# Editing a minibinder against a Ferrimonas VCBS repeat-containing protein

The target is a VCBS repeat-containing protein from Ferrimonas, possibly just one domain of it.

Target sequence: MRCLVGVLLLGLWGCQSSSEQDCQPTPSSLHQIEGEQVQVPSKGYVQVLAARGDLNGDGNADLVDIVRFDGGGSGSFYYLSANLAQGCDWQPQESVFLGDRIGLDGLSVIAAEVRVSMRVRGDAEPMATPAHIAVERRFRLTELGLAAVD

Starting binder, 80 residues: MIDREALERIKRERGYSTVDVDTLLEKLRPYIPELERILRAGEGPKAVDKLIDQDEFTNGEIQLLFDYFEEQRREYRRRQ

Computed backbone of the complex, before any changes:
């Protein structure tokens, strides 16, 4: 009850809720990974990082996240995924594969550019070597989903 | 059906300098029929990982192989 605010006390508290946004979309559990819609979390899939920012210039904060898949093979696969906020709904976009058994240091959206700080191994190193080489990858949304721009 | 020239290009672009593409292709020989099925179905790195034994490959070989199949999957999708 506090939102009305305007009122009175002003503030009400919450009202701020900051967000007074109309419909505040909740993060979607549905993602588009390697051409399939999947629930996250579900068998083998888990979200490991998330960030918000406007990917398509419409003024709404969209969701980007990194999802790990561990499906019984040798790998632990990481994907960069996005969902566009459209009204009260999320619209999953085709993800992009980031790598197998990488390290993650950060995820952000700056001026519609998604930046992933991650760690990899040298190409001559065995997969048992902990990922230790810091790299940054950059991505943007296209009509066909997320795509690398670096 | 596996595109050797694309493998060489991706190798150069991503800096997999220790990978010999012809050696990688020879290692892939036992898997070729199923790898070609994966390509025709527009599947990607997950299907490849379920198929191969990564212990037979170096890190660079695995990374190049996965980047190749991701690129092919995205190209397949573009043609749909």
């Amino acid at each position: 009850m506090r939102c009305l605010v305007g009122v009175l006390l002003l503030g009400l508290w919450g009202c701020q809720s900051s967000s007074e946004q109309d419909c505040q979309p909740t993060p979607s559990s549905l993602h588009q990974i390697e051409g399939e819609q999947v629930q996250v979390p579900s068998k083998g899939y888990v979200q490991v990082l998330a960030a918000r920012g406007d990917l398509n210039g419409d003024g709404n904060a969209d969701l980007v996240d990194i999802v790990r898949f561990d499906g019984g093979g040798s790998g632990s696969f990481y994907y960069l995924s996005a969902n566009l906020a459209q009204g009260c709904d999320w619209q999953p976009q085709e993800s992009v594969f980031l790598g197998d058994r990488i390290g993650l240091d950060g995820l952000s959206v700056i001026a519609a550019e998604v930046r992933v700080s991650m760690r990899v191994r040298g190409d001559a190193e065995p997969m048992a070597t902990p990922a230790h080489i810091a790299v940054e990858r950059r991505f943007r949304l296209t009509e066909l989903g997320l795509a690398a721009v670096d | 059906m596996i595109d050797r020239e694309a493998l060489e290009r991706i190798k150069r672009e991503r800096g997999y300098s220790t990978v010999d593409v012809d050696t990688l292709l020879e290692k892939l020989r036992p898997y070729i029929p199923e790898l070609e099925r994966i390509l025709r179905a527009g599947e990607g790195p997950k299907a490849v990982d379920k198929l191969i034994d990564q212990d037979e490959f170096t890190n660079g070989e695995i990374q190049l192989l996965f980047d190749y199949f991701e690129e092919q999957r995205r190209e397949y999708r573009r043609r749909q």

The target's site combines strands bearing aromatic residues (Phe69, Phe77, Phe97) and acids (Glu34, Asp100) with loops carrying Glu94, Arg101 and Asp123.

Every structure and binding effect here is computed from modelled interfaces, not measured. Each candidate edits the incumbent, the best design so far, and its edits carry forward only if it takes over that role.

## Isoleucine in place of Arg73, lysine in place of Arg77

Both arginines, in the binder's helix 4, form salt bridges with target Glu94, and Arg73 also lies against target Glu34. With these edits, is the binder predicted to hold on any differently?

Result: Yes, its predicted hold loosens. Ile73 still touches Glu34 and Lys77 rests on target Gly35, but neither pairs with Glu94. Losing that charge pairing is the likely cost.

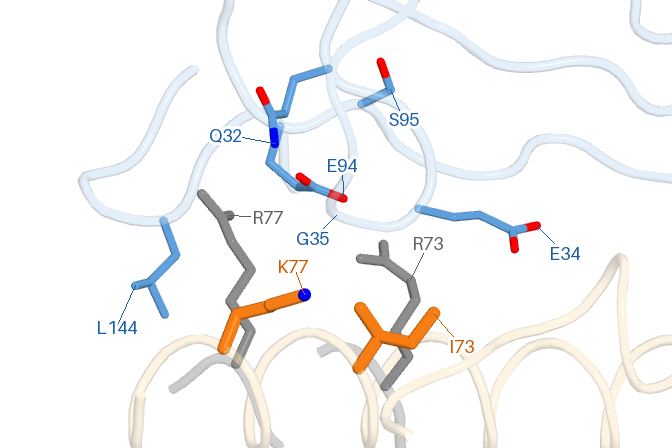
Isoleucine at 73 and lysine at 77 near target Glu34, Gly35 and Glu94, with old side chains gray, new ones orange and target residues blue. Throughout, dashed lines are the polar contacts of just the one model drawn; some don't hold up in repeat predictions, and the text doesn't count them.

## Glycine in place of Ser17, glutamate in place of Arg73

Binder loop residue Ser17 hydrogen-bonds through its backbone to target Asp123, while Arg73 pairs with target Glu94. Assume both edits are made. Is binding predicted to drop?

Result: Yes, it is predicted to drop. Gly17 keeps the backbone bond. Glu73 bonds to target Gly35's backbone but sits near the acids Glu34 and Glu94, so repulsion is plausible, though neither edit is tested alone.

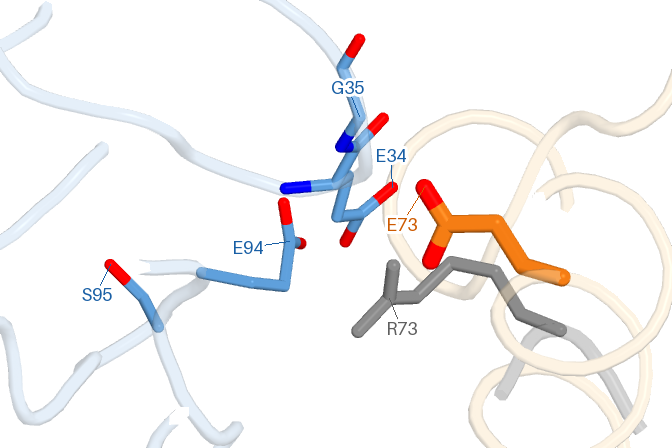
Glutamate at 73 with target Glu34, Gly35 and Glu94.

## Alanine in place of Gly60

Binder Gly60, in helix 4, makes a backbone-to-backbone hydrogen bond with target Asp123. Does the modelled binder bind better with alanine?

Result: No, it is predicted to bind far worse. Ala60 presses against Asp123 without that bond, and binder Thr18 loses touch with target Ala124. Even a methyl group seems to keep the backbones apart.

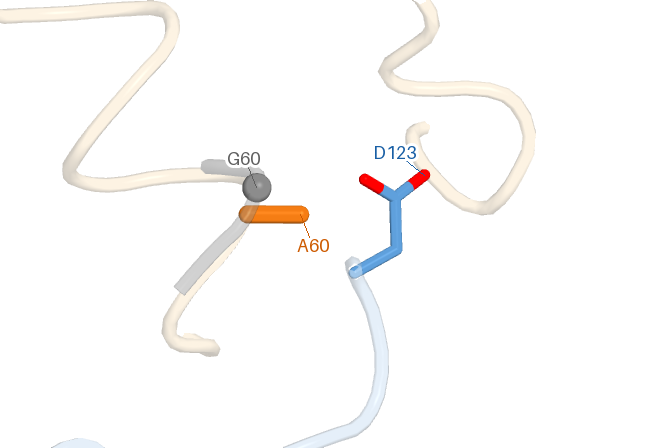
Alanine at 60 beside target Asp123.

## Arginine in place of Gly44

Binder Gly44, in a loop, only grazes target Glu34. Does arginine strengthen the predicted binding?

Result: No, predicted binding becomes much weaker. Arg44 contacts Glu34 and pairs with target Glu36, and other salt bridges appear. However, binder Ser17 loses target Asp123 and binder Pro45 loses target Phe97. The bulkier residue may disturb how the binder sits.

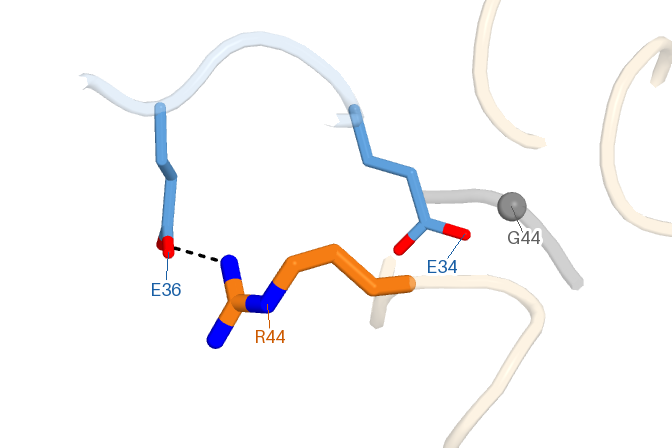
Arginine at 44 with target Glu34 and Glu36.

## Lysine in place of Arg78

Binder Arg78, late in helix 4, rests on target Leu144. Would this candidate be expected to bind less well than the incumbent?

Result: No, about as well in the prediction, so the incumbent stays. Lys78 also rests on Leu144, suggesting that either side chain's hydrocarbon stem will serve.

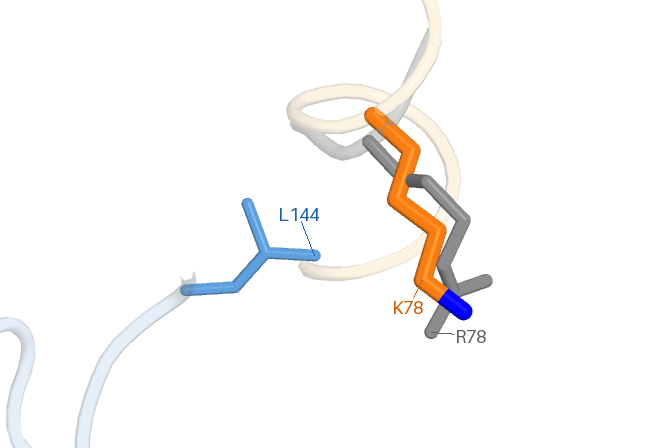
Lysine at 78 beside target Leu144.

## Lysine in place of Arg14

Binder Arg14, in helix 1, sits near another positive charge, target Arg137. If lysine is swapped in, does the predicted hold change?

Result: Yes, the binder is predicted to lose some grip. Lys14 has the same positively charged neighbour, and the contacts do not explain the decline.

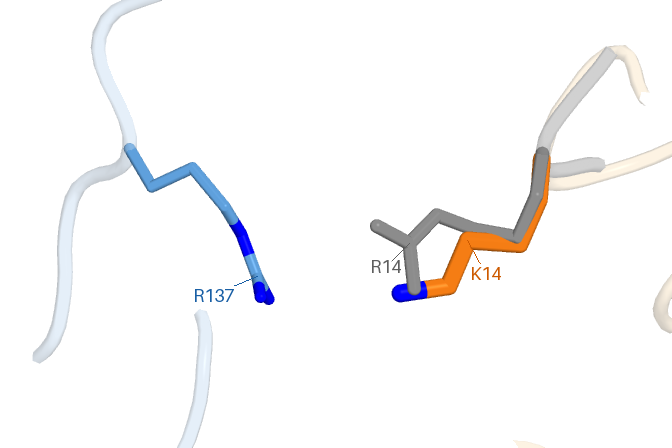
Lysine at 14 near target Arg137.

## Arginine in place of Thr18, phenylalanine in place of Lys46 and Gln54

Binder loop residues Thr18 and Gln54 hydrogen-bond to the target, the first to Asp123, the second to Asp100 and Arg101. Lys46, in helix 3, lies against target Glu34, Phe69, Phe77 and Tyr79 and bonds to target Tyr45. Is binding predicted to fall with these edits?

Result: Yes, it is predicted to fall steeply. Arg18 keeps the backbone bond to Asp123 but loses the side-chain one. Phe46 still meets Phe69 and Phe77 but drops the Tyr45 bond, and Phe54 hardly reaches the target. The combined loss of hydrogen bonds probably matters.

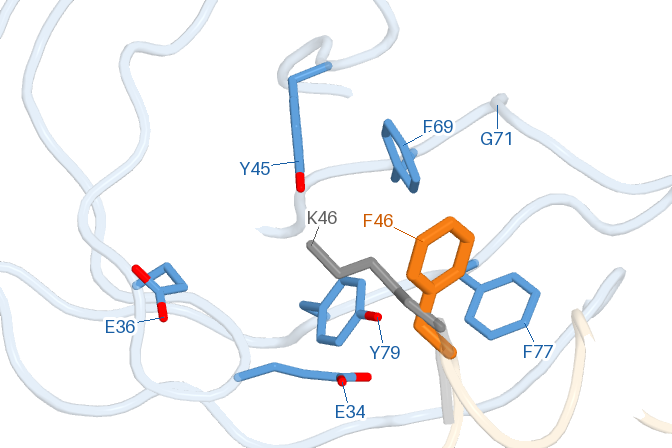
Phenylalanine at 46 among target Glu34, Tyr45, Phe69, Phe77 and Tyr79.

## Valine in place of Asp20, arginine in place of Ile62

Neither binder Asp20, in a loop, nor Ile62, in helix 4, has a lasting target contact. Is the binder predicted to bind better with these edits?

Result: Yes, better, and this candidate becomes the incumbent. Arg62 forms a salt bridge with target Asp100, despite nearby target Arg101, while binder Gln54 gives up its Asp100 bond. The new charge pair is a plausible reason, but Val20, still without steady contact, could contribute indirectly.

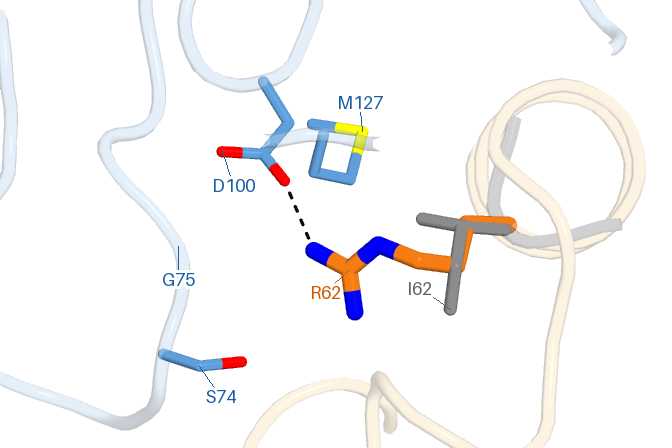
Arginine at 62 with target Ser74, Asp100 and Met127.

## Glutamate in place of Gln54

Binder Gln54 now leans on target Ser74 and hydrogen-bonds to target Arg101. Does glutamate strengthen the modelled binding?

Result: Yes, predicted binding strengthens, and Glu54 joins the incumbent. It bonds to Ser74 and forms a salt bridge with Arg101. That attraction apparently outweighs repulsion from nearby target Asp100.

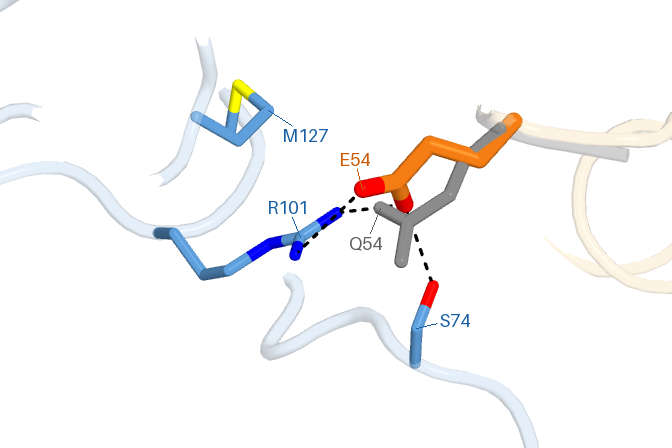
Glutamate at 54 with target Ser74, Arg101 and Met127.

## Arginine in place of Lys46

Binder Lys46 lies against target Glu34, Phe69 and Phe77, bonding to target Tyr45 and, through its own backbone, to Glu34. Would arginine be predicted to bind less well?

Result: No, about as well, and the incumbent keeps lysine. Arg46 adds a salt bridge to Glu34 and a bond to target Tyr79, while binder Pro45 leaves Phe77. Either long, positive side chain seems to fit.

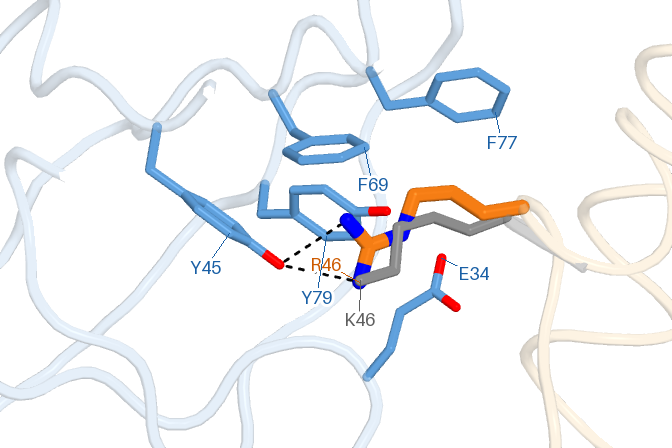
Arginine at 46 with target Glu34, Tyr45, Phe69, Phe77 and Tyr79.

## Arginine in place of Lys46, lysine in place of Glu54

Binder Lys46 sits among target Glu34 and the aromatic rings, and binder Glu54 pairs with target Arg101. With both swapped, does the modelled binder hold on differently?

Result: Yes, its predicted hold weakens. Arg46 pairs with target Glu34 and Glu36, but Lys54 merely touches target Ser74. Since Arg46 alone makes little difference, the charge reversal beside Arg101 is the likely cause.

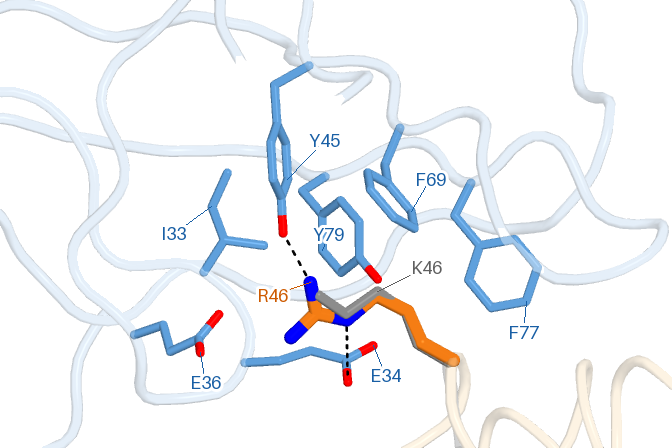
Arginine at 46 near target Glu34, Glu36, Tyr45 and Phe77.

## Tyrosine in place of Pro45, lysine in place of Glu70, methionine in place of Arg73

Binder Pro45, in helix 3, touches target Glu34, Phe77 and Phe97. In helix 4, Glu70 lies against Phe97 and bonds to its backbone, and Arg73 pairs with target Glu94. Assuming these edits, is binding predicted to drop?

Result: Yes, a drop is predicted. Tyr45 bonds to target Glu34 and Tyr79, and Lys70 pairs with Glu34, but both abandon Phe97. Met73 makes no stable contact. The gains around Glu34 apparently cannot repay the losses at Phe97 and Glu94.

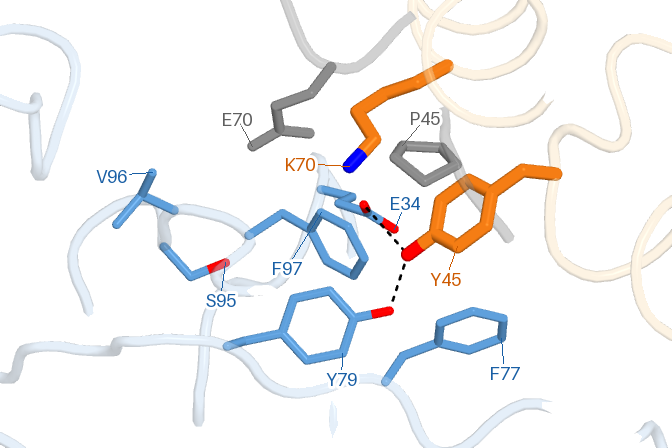
Tyrosine at 45 and lysine at 70 near target Glu34, Phe77, Tyr79 and Phe97.

## Leucine in place of Glu54, threonine in place of Arg73, glutamate in place of Arg77

Binder Glu54 and Arg73 pair with target Arg101 and Glu94 respectively, and binder Arg77 now rests on target Gly35. Is this candidate predicted to bind better?

Result: No, far worse. Leu54 only brushes the target, Thr73 and Glu77 lack steady contacts, and the binder shifts, losing the backbone bonds from its Ser17 and Thr18 to target Asp123. Removing separate charge pairs together may unsettle the whole interface.

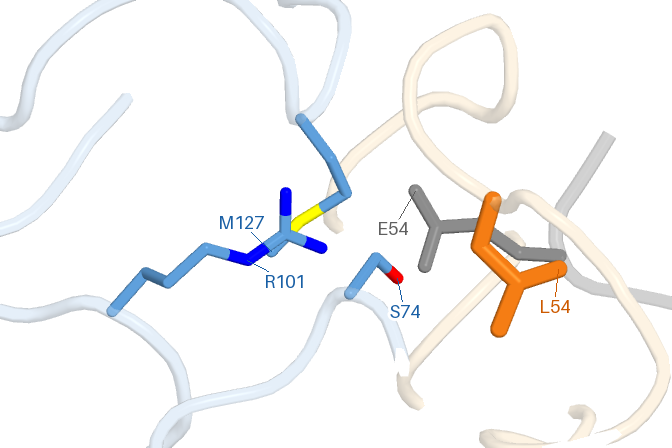
Leucine at 54 with target Ser74, Arg101 and Met127.

## Asparagine in place of Tyr16, histidine in place of Glu54, lysine in place of Gly60

Binder loop residue Tyr16 skims target Asp123, Gly60 bonds to that residue's backbone, and Glu54 pairs with target Arg101. Do these edits strengthen the computed binding?

Result: No, it becomes much weaker. Asn16 still skims Asp123, and His54 loses the Arg101 pairing. Lys60 gains a salt bridge to Asp123 and bonds to target Arg121 and Gly122, yet the backbone-to-backbone bond disappears, as do binder Thr18's bonds to Asp123. This fits the crowding suspected with alanine, though the edits cannot be separated.

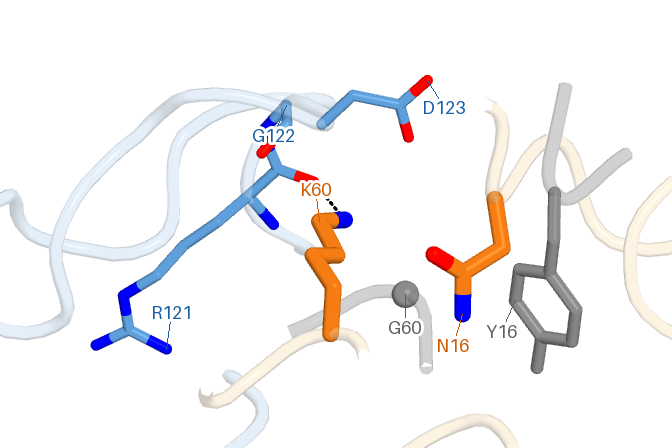
Lysine at 60 and asparagine at 16 near target Arg121, Gly122 and Asp123.

## Tyrosine in place of Arg78

Binder Arg78 lies against target Leu144. Would tyrosine be expected to bind less well than the incumbent?

Result: No, predicted binding stays about level, and arginine remains. Tyr78 keeps the Leu144 contact, suggesting that this spot does not need a charge.

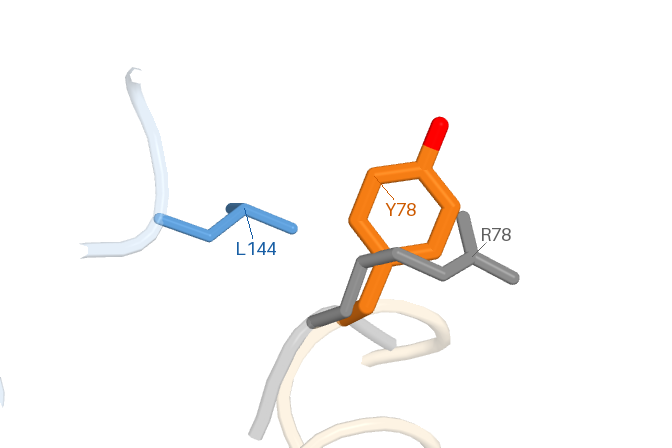
Tyrosine at 78 beside target Leu144.

## Glutamine in place of Ser17, aspartate in place of Lys46, valine in place of Glu54

Binder Ser17 bonds to target Asp123, Lys46 lies against target Glu34 and the aromatic rings, and Glu54 pairs with target Arg101. With these swaps, is the predicted hold any different?

Result: Yes, it is far poorer, and no reliable binding arrangement emerges. New contacts cannot be read, but an acid beside Glu34 and an uncharged residue beside Arg101 could both hurt.

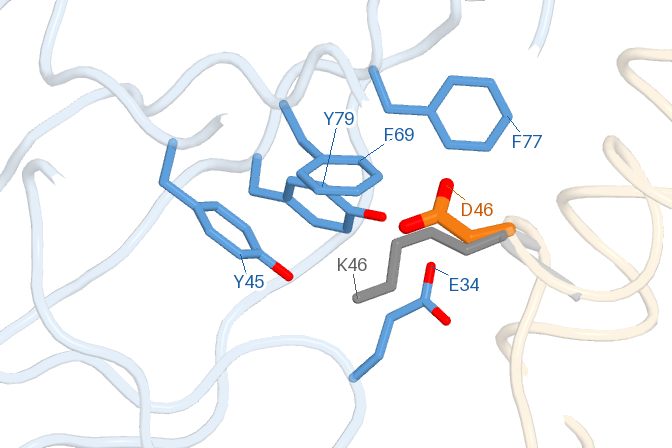
Aspartate at 46, with the candidate overlaid on the incumbent's pose, near target Glu34, Tyr45 and Phe77.

## Alanine in place of Asp49, isoleucine in place of Phe66, arginine in place of Glu70

Binder Asp49, in helix 3, touches target Phe77. In helix 4, Phe66 lies against target Phe77 and Phe97, and Glu70 bonds to Phe97's backbone. Suppose all are replaced. Is binding predicted to drop?

Result: Yes, it is predicted to drop sharply, and the binder cannot be placed with confidence. Disrupting the fit around these target rings is a possible cause, but no single edit can be blamed.

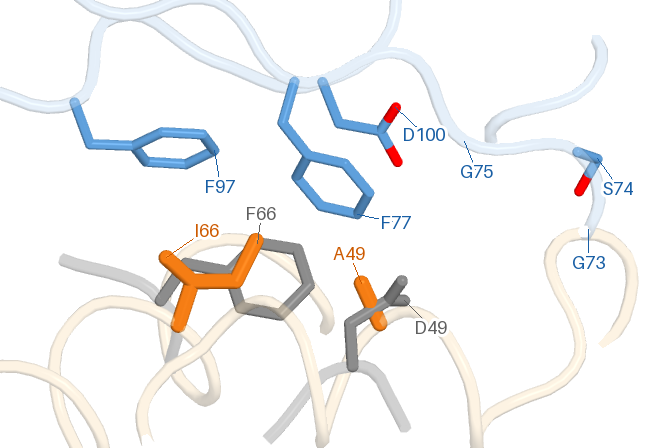
Alanine at 49 and isoleucine at 66 near target Phe77, Phe97 and Asp100.

## Arginine in place of Lys46, serine in place of Asn59, aspartate in place of Glu70

Binder Lys46 contacts target Glu34 and the rings beside it. Asn59, in helix 4, bonds to target Gly122's backbone and touches target Met127, while Glu70 bonds to target Phe97's backbone. Is the binder predicted to bind better with these edits?

Result: Yes, better, and all three carry forward. Arg46 again adds its links to target Glu34 and Tyr79, and Asp70 keeps the Phe97 contacts. Ser59 retains Gly122 and adds bonds to target Glu125's backbone, while binder Thr58 engages target Asp123 and Ala124. A snugger fit to this loop may explain the gain, although Ser59 is never tested alone.

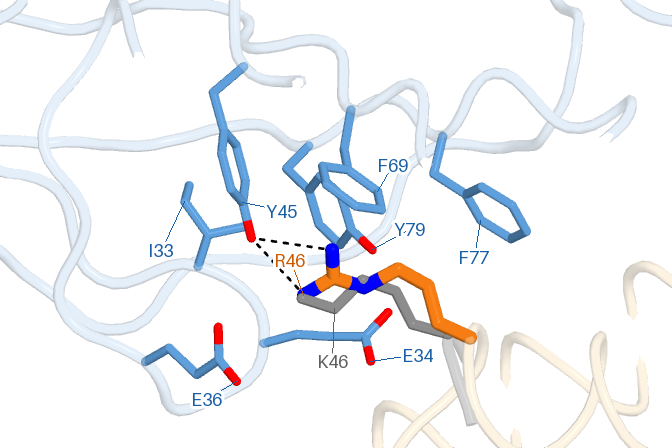
Arginine at 46 among target Glu34, Glu36, Tyr45, Phe69, Phe77 and Tyr79.

## The resulting design

The best design overall carries Val20, Arg46, Glu54, Ser59, Arg62 and Asp70. It is predicted to bind far better than the start, with a confidently modelled interface.

Final sequence: MIDREALERIKRERGYSTVVVDTLLEKLRPYIPELERILRAGEGPRAVDKLIDEDEFTSGERQLLFDYFDEQRREYRRRQ

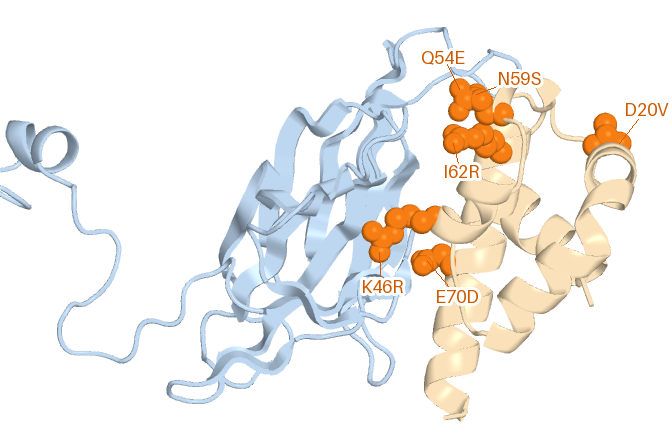
The final complex, with the target pale blue, the binder pale orange and side chains that differ from the start as orange spheres.

## What this target wants from a binder

The predictions favor close backbone contact with the target's loop around Asp123, made by binder positions 17 and 58 to 60. Glycine at 60 has the clearest support, and serine suits 59.

They also favor matched charges: binder glutamate at 54 for target Arg101, arginine at 62 for target Asp100, and arginines at 73 and 77 for target Glu94. Binder position 46 accepts lysine or arginine beside target Glu34 and the aromatic rings. Binder Pro45, Asp49, Phe66 and an acid at 70 cover target Phe77 and Phe97, though these are only tested in combined edits. Position 78 tolerates arginine, lysine or tyrosine against target Leu144.

The predictions argue against a side chain at binder position 60, arginine at 44, lysine at 14, and giving up the charges at 46, 54 or 73. New salt bridges do not guarantee better predicted binding, especially when backbone bonds to target Asp123 are lost along the way.